The target is a bacterial MIP18 family-like domain-containing protein.

Target sequence: MELKEKVAQALTQVIDPETSLDVMRMRLVTDLNVTDDGVVSLTFIPSSPVCPLGFQLAISIQEAIKRVEGVKDIKIDVKNFVYAEQVKMALEQNK

Starting binder: DNDDDDRLLRLLRRFRRIFRLFFRTFRRWVRQGRLTPELARIFFEIFRRFLREFRRELRRARSQ

In silico complex, binder last:
Amino acid sequence: MELKEKVAQALTQVIDPETSLDVMRMRLVTDLNVTDDGVVSLTFIPSSPVCPLGFQLAISIQEAIKRVEGVKDIKIDVKNFVYAEQVKMALEQNK
Amino acid sequence: DNDDDDRLLRLLRRFRRIFRLFFRTFRRWVRQGRLTPELARIFFEIFRRFLREFRRELRRARSQ
């Protein structure tokens, strides 16, 4: 299984607590890319622009990707969220 | 009336649920030794803004 497919599979285990559906089914993850040297990039757009649980969900996405063997770095952009800058700072601290 | 009571109850349930889930992450970070001062500051900044918005929604629901 290719590294990108392993990352996508890991993300199917990340559940949005608002809907009880995974983040991939909810299409909260876009522009998923994995380079040959293991750099994962994606854009996270939470289901609500104002619900603070989007913060927890962004961290859960990062943690799920970290567990995939072969991942060397993770770049998550956050869009359409009132806490986007706070989340980006937290994702950097949680690396 | 029943519609206003139903709306207020849904708001309180949503707040209670969000509060519990939000602090579950905080407790997990404490257990894992991952809570830095910067993460704690970010966490409580988000929580403060959430409480402010909840109070505004509660006032709007009660003023109708």

All structures and outcomes here come from comparing computed models, and none has been measured.

## Design 1

Problem: Would W29N+E38R hurt how the starting binder sticks to the target?

Solution: Yes, it is predicted to hurt badly. In the binder, Trp29 on helix 1 rests against the target's Phe55 and Ile59, and Glu38 on helix 2 against its Gln93. The variant has no reliable placement. Small, polar asparagine probably cannot cover that hydrophobic patch, though the charge reversal may also contribute.

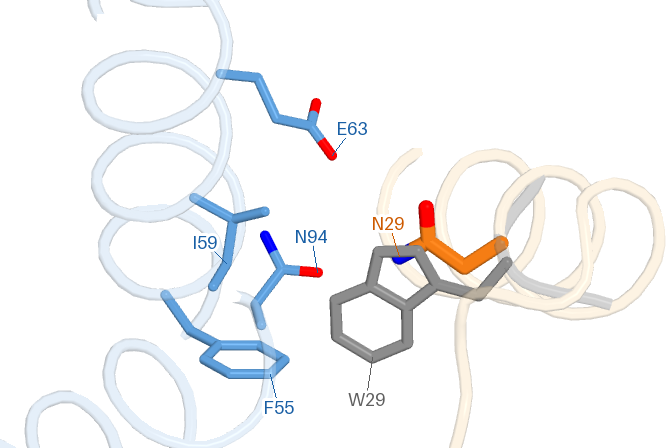
W29N laid onto the earlier pose near target Phe55 and Ile59, with the old side chain gray, the new orange and target residues blue. The close-ups each come from a single predicted structure, whose polar contacts are dashed; a bond that most other predictions lack is treated as absent in the text.

## Design 2

Problem: Describe how F22I+F50H binds compared with the best design so far.

Solution: It is predicted to bind far more weakly. Both binder phenylalanines, one on each helix, lie against the target's Pro52, and Phe22 also meets its Phe55. The variant's position is uncertain. Aromatic rings stack well on proline, so removing one and making the other polar plausibly costs packing.

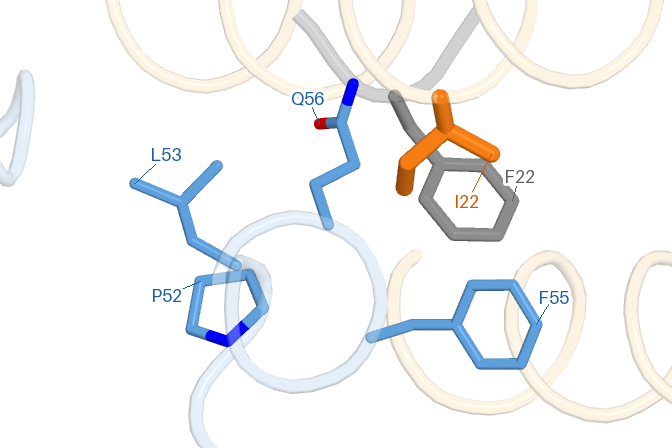
F22I beside target Pro52, Leu53, Phe55 and Gln56.

## Design 3

Problem: Does W29K+E38L+R49I improve on the best design so far?

Solution: No, predicted binding declines. Lys29 trades packing on the target's Phe55 and Ile59 for a salt bridge to its Glu63 and a hydrogen bond to its Asn94, which binder Arg34 loses. Leu38 and Ile49 still touch target Gln93 and Tyr83, respectively. Exposed polar bonds may repay the lost hydrophobic cover poorly.

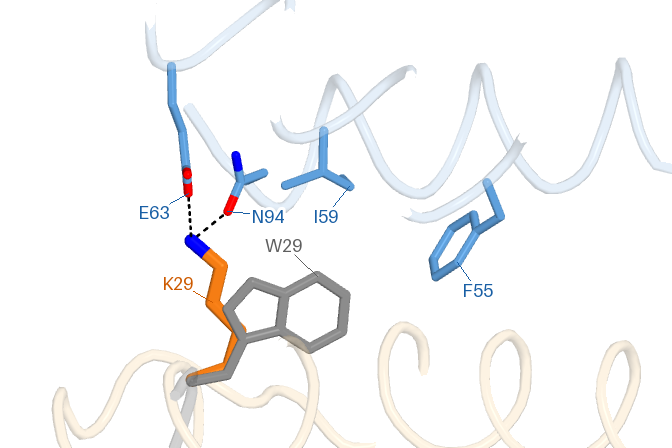
W29K among target Phe55, Ile59, Glu63 and Asn94.

## Design 4

Problem: Before I order F43I+R49S, does it hurt binding?

Solution: Yes, modelled binding suffers. Ile43 keeps contact with target Phe55, and Ser49 stays on target Tyr83, adding a hydrogen bond. However, binder Ile42 leaves target Ala90, Ile46 leaves target Gln86, and Glu45 loses its hydrogen bond to that glutamine. The smaller side chains seem to seat helix 2 less well.

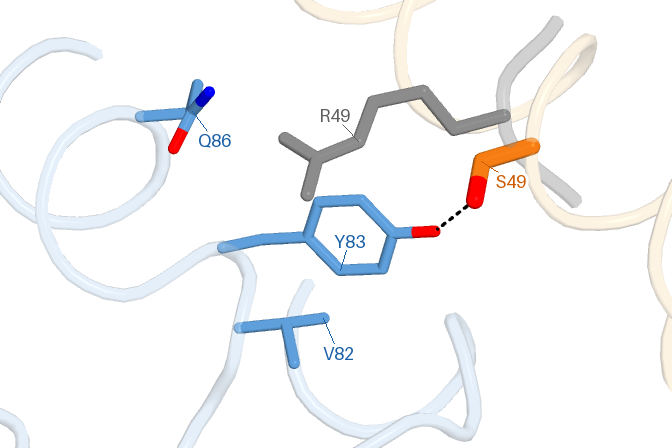
R49S near target Val82, Tyr83 and Gln86.

## Design 5

Problem: Would I18A+I46V weaken the binder's hold?

Solution: Yes, a large loss is predicted. Binder Ile18 covers the target's Cys51, Pro52 and Leu53, while Ile46 sits among its Pro52, Phe55, Tyr83 and Gln86. Trimming both leaves no dependable model of the complex, and this pair alone cannot show which trim matters.

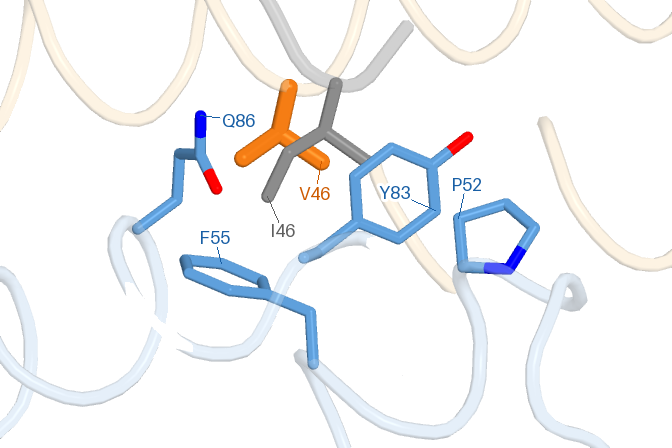
I46V among target Pro52, Phe55, Tyr83 and Gln86.

## Design 6

Problem: How does R49W bind compared with the best design so far?

Solution: It is expected to bind more weakly. Binder Arg49 lies along target Tyr83, whereas the tryptophan variant cannot be placed with confidence. A broad, rigid ring may fit here less easily than a flexible chain.

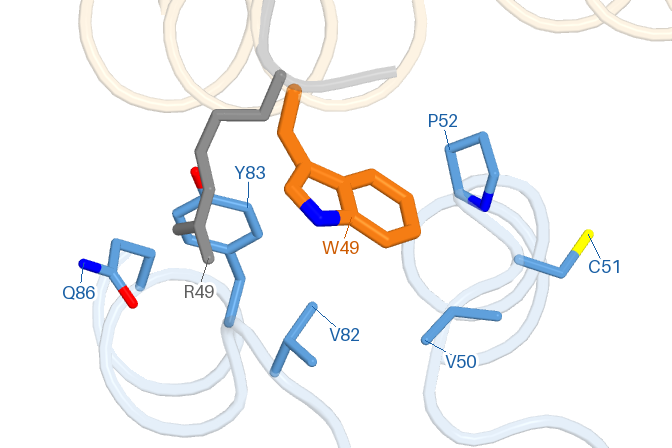
R49W near target Pro52, Val82, Tyr83 and Gln86.

## Design 7

Problem: Could you tell me whether T36A+L39A+I46Q improves binding?

Solution: No, predicted binding falls sharply. The binder's loop residue Thr36 only grazes target Gln93, but Leu39 presses on that residue and on target Ala90. The variant's docking is unresolved. Shortening Leu39 and putting a polar amide in Ile46's largely hydrophobic pocket are both plausible causes.

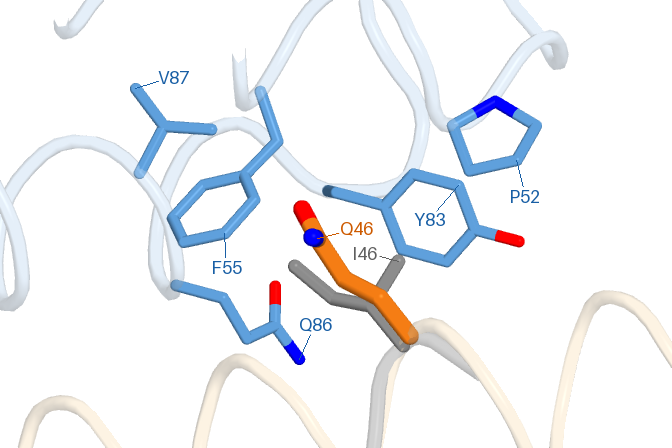
I46Q laid onto the earlier pose near target Pro52, Phe55, Tyr83 and Gln86.

## Design 8

Problem: Before F43L+R49Q goes on the order sheet, does it hurt binding?

Solution: Yes, binding is predicted to suffer. Binder Phe43 meets target Phe55 and Arg49 meets target Tyr83, but the variant yields no trustworthy contacts. As in Design 4, losing the ring at 43 may matter, although position 49 again changes alongside it.

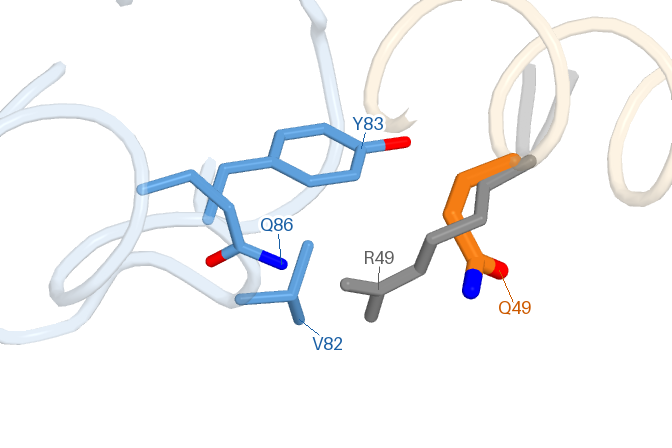
R49Q beside target Val82, Tyr83 and Gln86.

## Design 9

Problem: Would I46V alone hurt how the binder sticks?

Solution: No, it is predicted to help. Valine keeps isoleucine's contacts with the target's Pro52, Phe55, Tyr83 and Gln86. Binder Phe22 now touches target Gln56, Thr25 hydrogen-bonds to it, and Ile42 reaches target Phe55 as Trp29 leaves it. One carbon fewer apparently lets the helices settle better, which points to I18A as Design 5's liability. This becomes the best design so far.

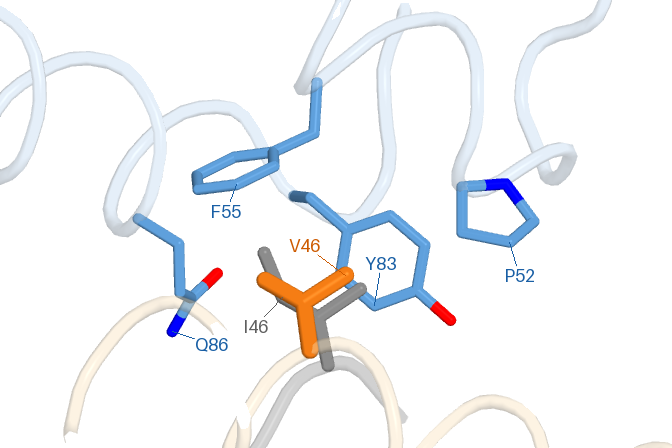
I46V with target Pro52, Phe55, Tyr83 and Gln86.

## Design 10

Problem: Describe the binding of L21F+L39A relative to the best design so far.

Solution: It is modelled as much weaker. Binder Leu21 contacts target Leu53, and Leu39 contacts target Ala90. No convincing arrangement emerges for the variant. Phenylalanine may crowd one site or alanine leave the other uncovered. L39A also appears in Design 7, but never alone.

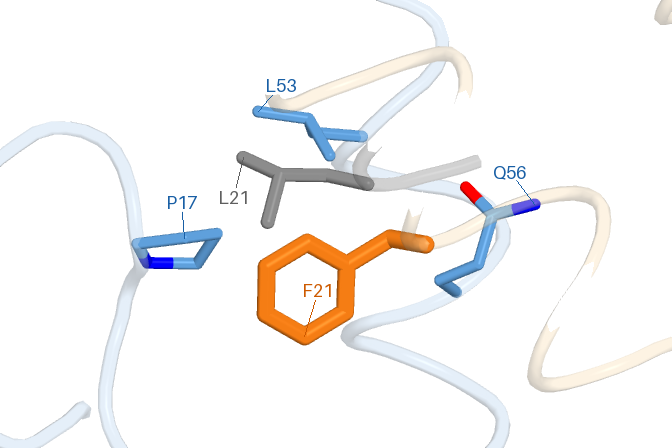
L21F near target Pro17, Leu53 and Gln56.

## Design 11

Problem: Is binding improved by R17E+I42V?

Solution: No, the prediction is a steep decline. Binder Arg17 bonds to the target's Pro17 backbone and forms a salt bridge with its Glu18. Glutamate makes no lasting contact and is probably repelled. Val42 keeps target Phe55, Gln86 and Met89 but loses Ala90. Binder Trp29 regains target Phe55, evidently without compensating.

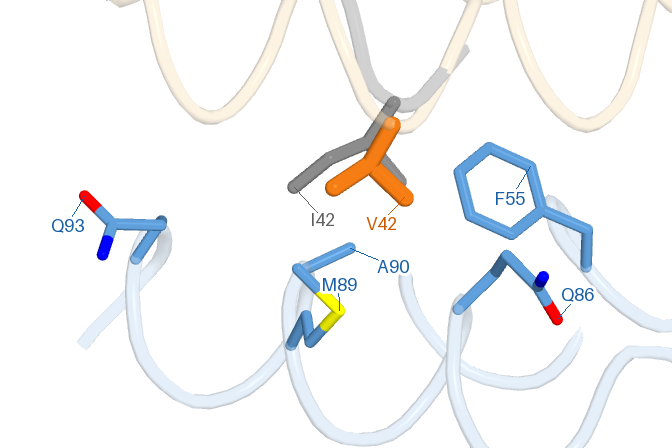
I42V among target Phe55, Gln86, Met89 and Ala90.

## Design 12

Problem: Before I order R14I+E38R+I42Y, will it hurt binding?

Solution: Yes, predicted binding suffers greatly, and the binder's placement becomes doubtful. Isoleucine cannot keep Arg14's salt bridge to target Glu18. Tyrosine may be too bulky for Ile42's niche among target Phe55, Gln86, Met89 and Ala90. Arg38, replacing the glutamate beside target Gln93, could also contribute.

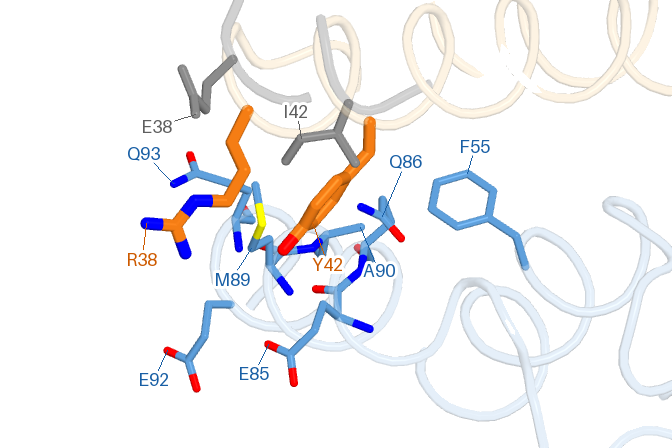
I42Y+E38R laid onto the earlier pose near target Phe55, Met89, Ala90 and Gln93.

## Design 13

Problem: Would L21I+E38G harm binding?

Solution: No, it should help, according to the prediction. Ile21 keeps leucine's contact with target Leu53 and adds target Pro17, while binder Trp29 gains target Gln56. Gly38 scarcely meets target Gln93, suggesting that glutamate's packing there is dispensable. Isoleucine's branching may suit its site, but neither substitution is tested alone. Both join I46V in the best design so far.

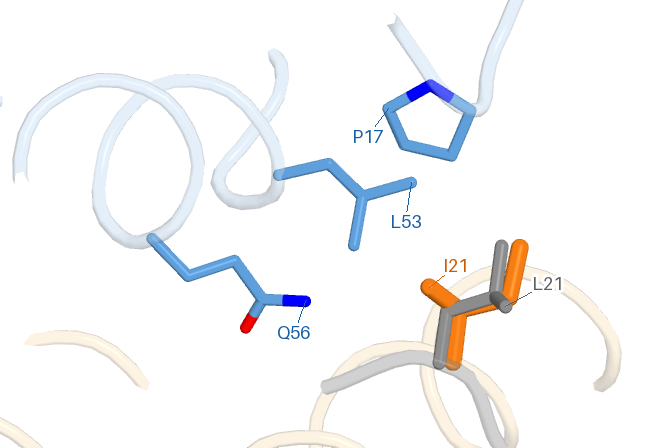
L21I beside target Pro17, Leu53 and Gln56.

## Design 14

Problem: How does I18A bind compared with the best design so far?

Solution: It is predicted to bind far more weakly, with no settled pose. A methyl group presumably cannot replace Ile18's cover of target Cys51, Pro52 and Leu53. This single substitution supports the reading of Design 5 and marks binder position 18 as an anchor.

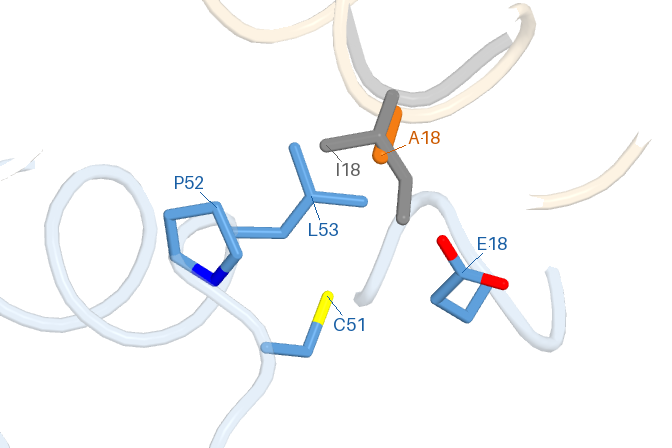
I18A near target Cys51, Pro52 and Leu53.

## Design 15

Problem: Could you tell me if I18V+I42V binds better?

Solution: No, computed binding declines. Val18 holds the target's Pro52 and Leu53 but misses its Cys51. Val42 again loses target Ala90, and binder Trp29 leaves target Gln56. Unlike position 46, these sites appear to use isoleucine's extra reach, though their separate costs are unknown.

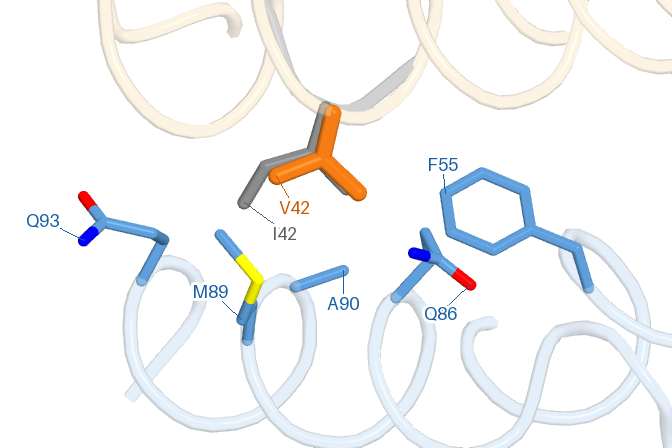
I42V with target Phe55, Gln86, Met89 and Ala90.

## Design 16

Problem: Before I put F43W+R49M+F50Y on the order sheet, does it hurt binding?

Solution: No, it is actually expected to help. Trp43 stays on target Phe55 and Tyr50 on target Pro52, so both positions remain aromatic. Met49 gives up arginine's hydrogen bonds to the target's Val82 backbone and Gln86, but packs against its Tyr83 and Gln86. Binder Glu45 also gains packing on that glutamine. Fuller packing may explain the gain, which cannot be assigned to one substitution. All three enter the best design so far.

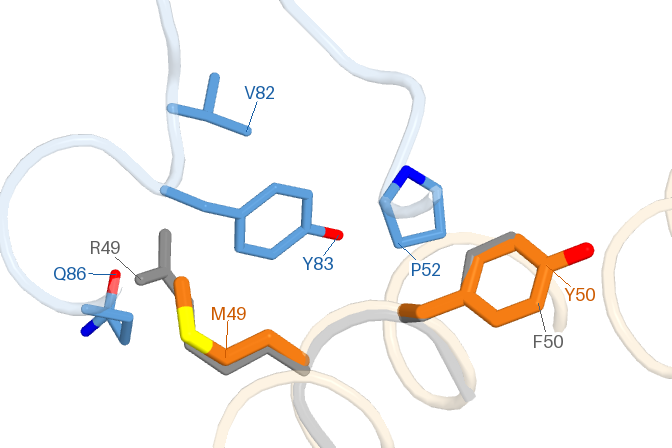
R49M+F50Y near target Pro52, Val82, Tyr83 and Gln86.

## Design 17

Problem: Would E45Q+V46F hurt the binder's grip?

Solution: Yes, it is predicted to hurt severely. Gln45 loses glutamate's hydrogen bond and packing with target Gln86. Phe46 keeps valine's neighbours and adds target Val87, but the interface shifts. Binder Phe22 loses its hydrogen bond to target Gln56 while gaining target Phe55, Leu39 moves from target Ala90 to Ile59, and Ile42 leaves target Gln86. Binder Arg34 also approaches the like-charged target Arg67. The ring may be wedging the partners out of register.

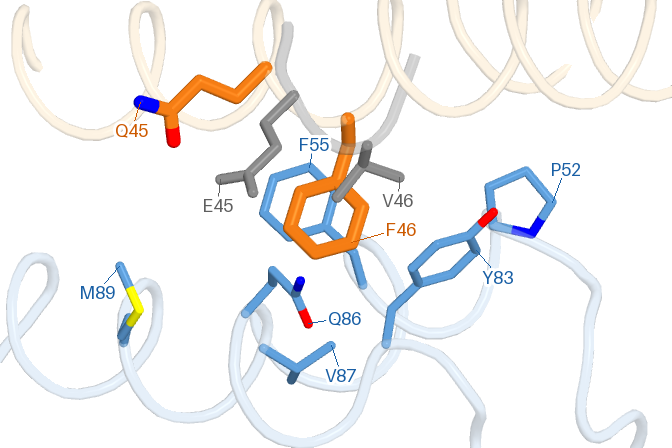
E45Q+V46F among target Phe55, Tyr83, Gln86 and Val87.

## What the target wants

The best overall is Design 16, carrying L21I+E38G+F43W+I46V+R49M+F50Y. It is predicted to bind far better than the starting binder, with a confidently modelled interface.

Final binder: DNDDDDRLLRLLRRFRRIFRIFFRTFRRWVRQGRLTPGLARIWFEVFRMYLREFRRELRRARSQ

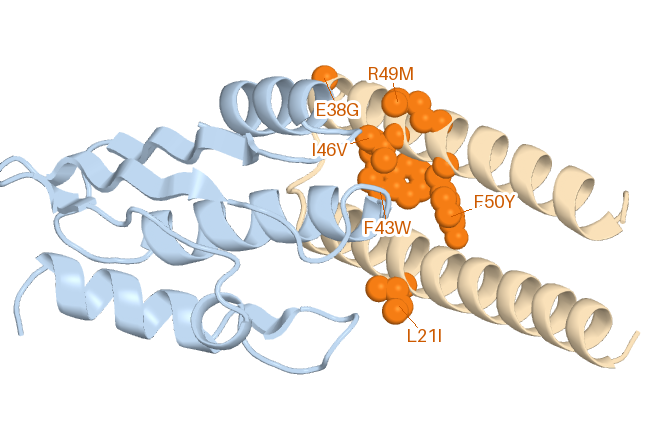
The final complex, with the target pale blue, the binder pale orange and side chains that differ from the start as orange spheres.

On binder helix 1, the predictions favor isoleucine at 18 and 21 and phenylalanine at 22, together covering the target's Pro17 and its Cys51 to Leu53 stretch. They favor keeping Trp29 against target Gln56 and Ile59. Positive charges flank this core, with binder Arg14 and Arg17 pairing with target Glu18, and Arg34 with target Glu63.

On helix 2, they favor closely fitted hydrophobic side chains: Leu39 and Ile42 over target Ala90, a small valine at 46 between target Phe55 and Tyr83, and flexible methionine at 49. Aromatic rings at 43 and 50 face target Phe55 and Pro52, and binder Glu45 bonds to target Gln86. Position 38 appears to need no side chain.

The clearest substitutions to avoid are alanine at 18 and tryptophan at 49. Combined substitutions also argue, less directly, against polar residues at 29 or 46, bulky rings at 21, 42 or 46, shortening 39 or 42, losing the rings at 22 or 43, and removing positive charge near target Glu18.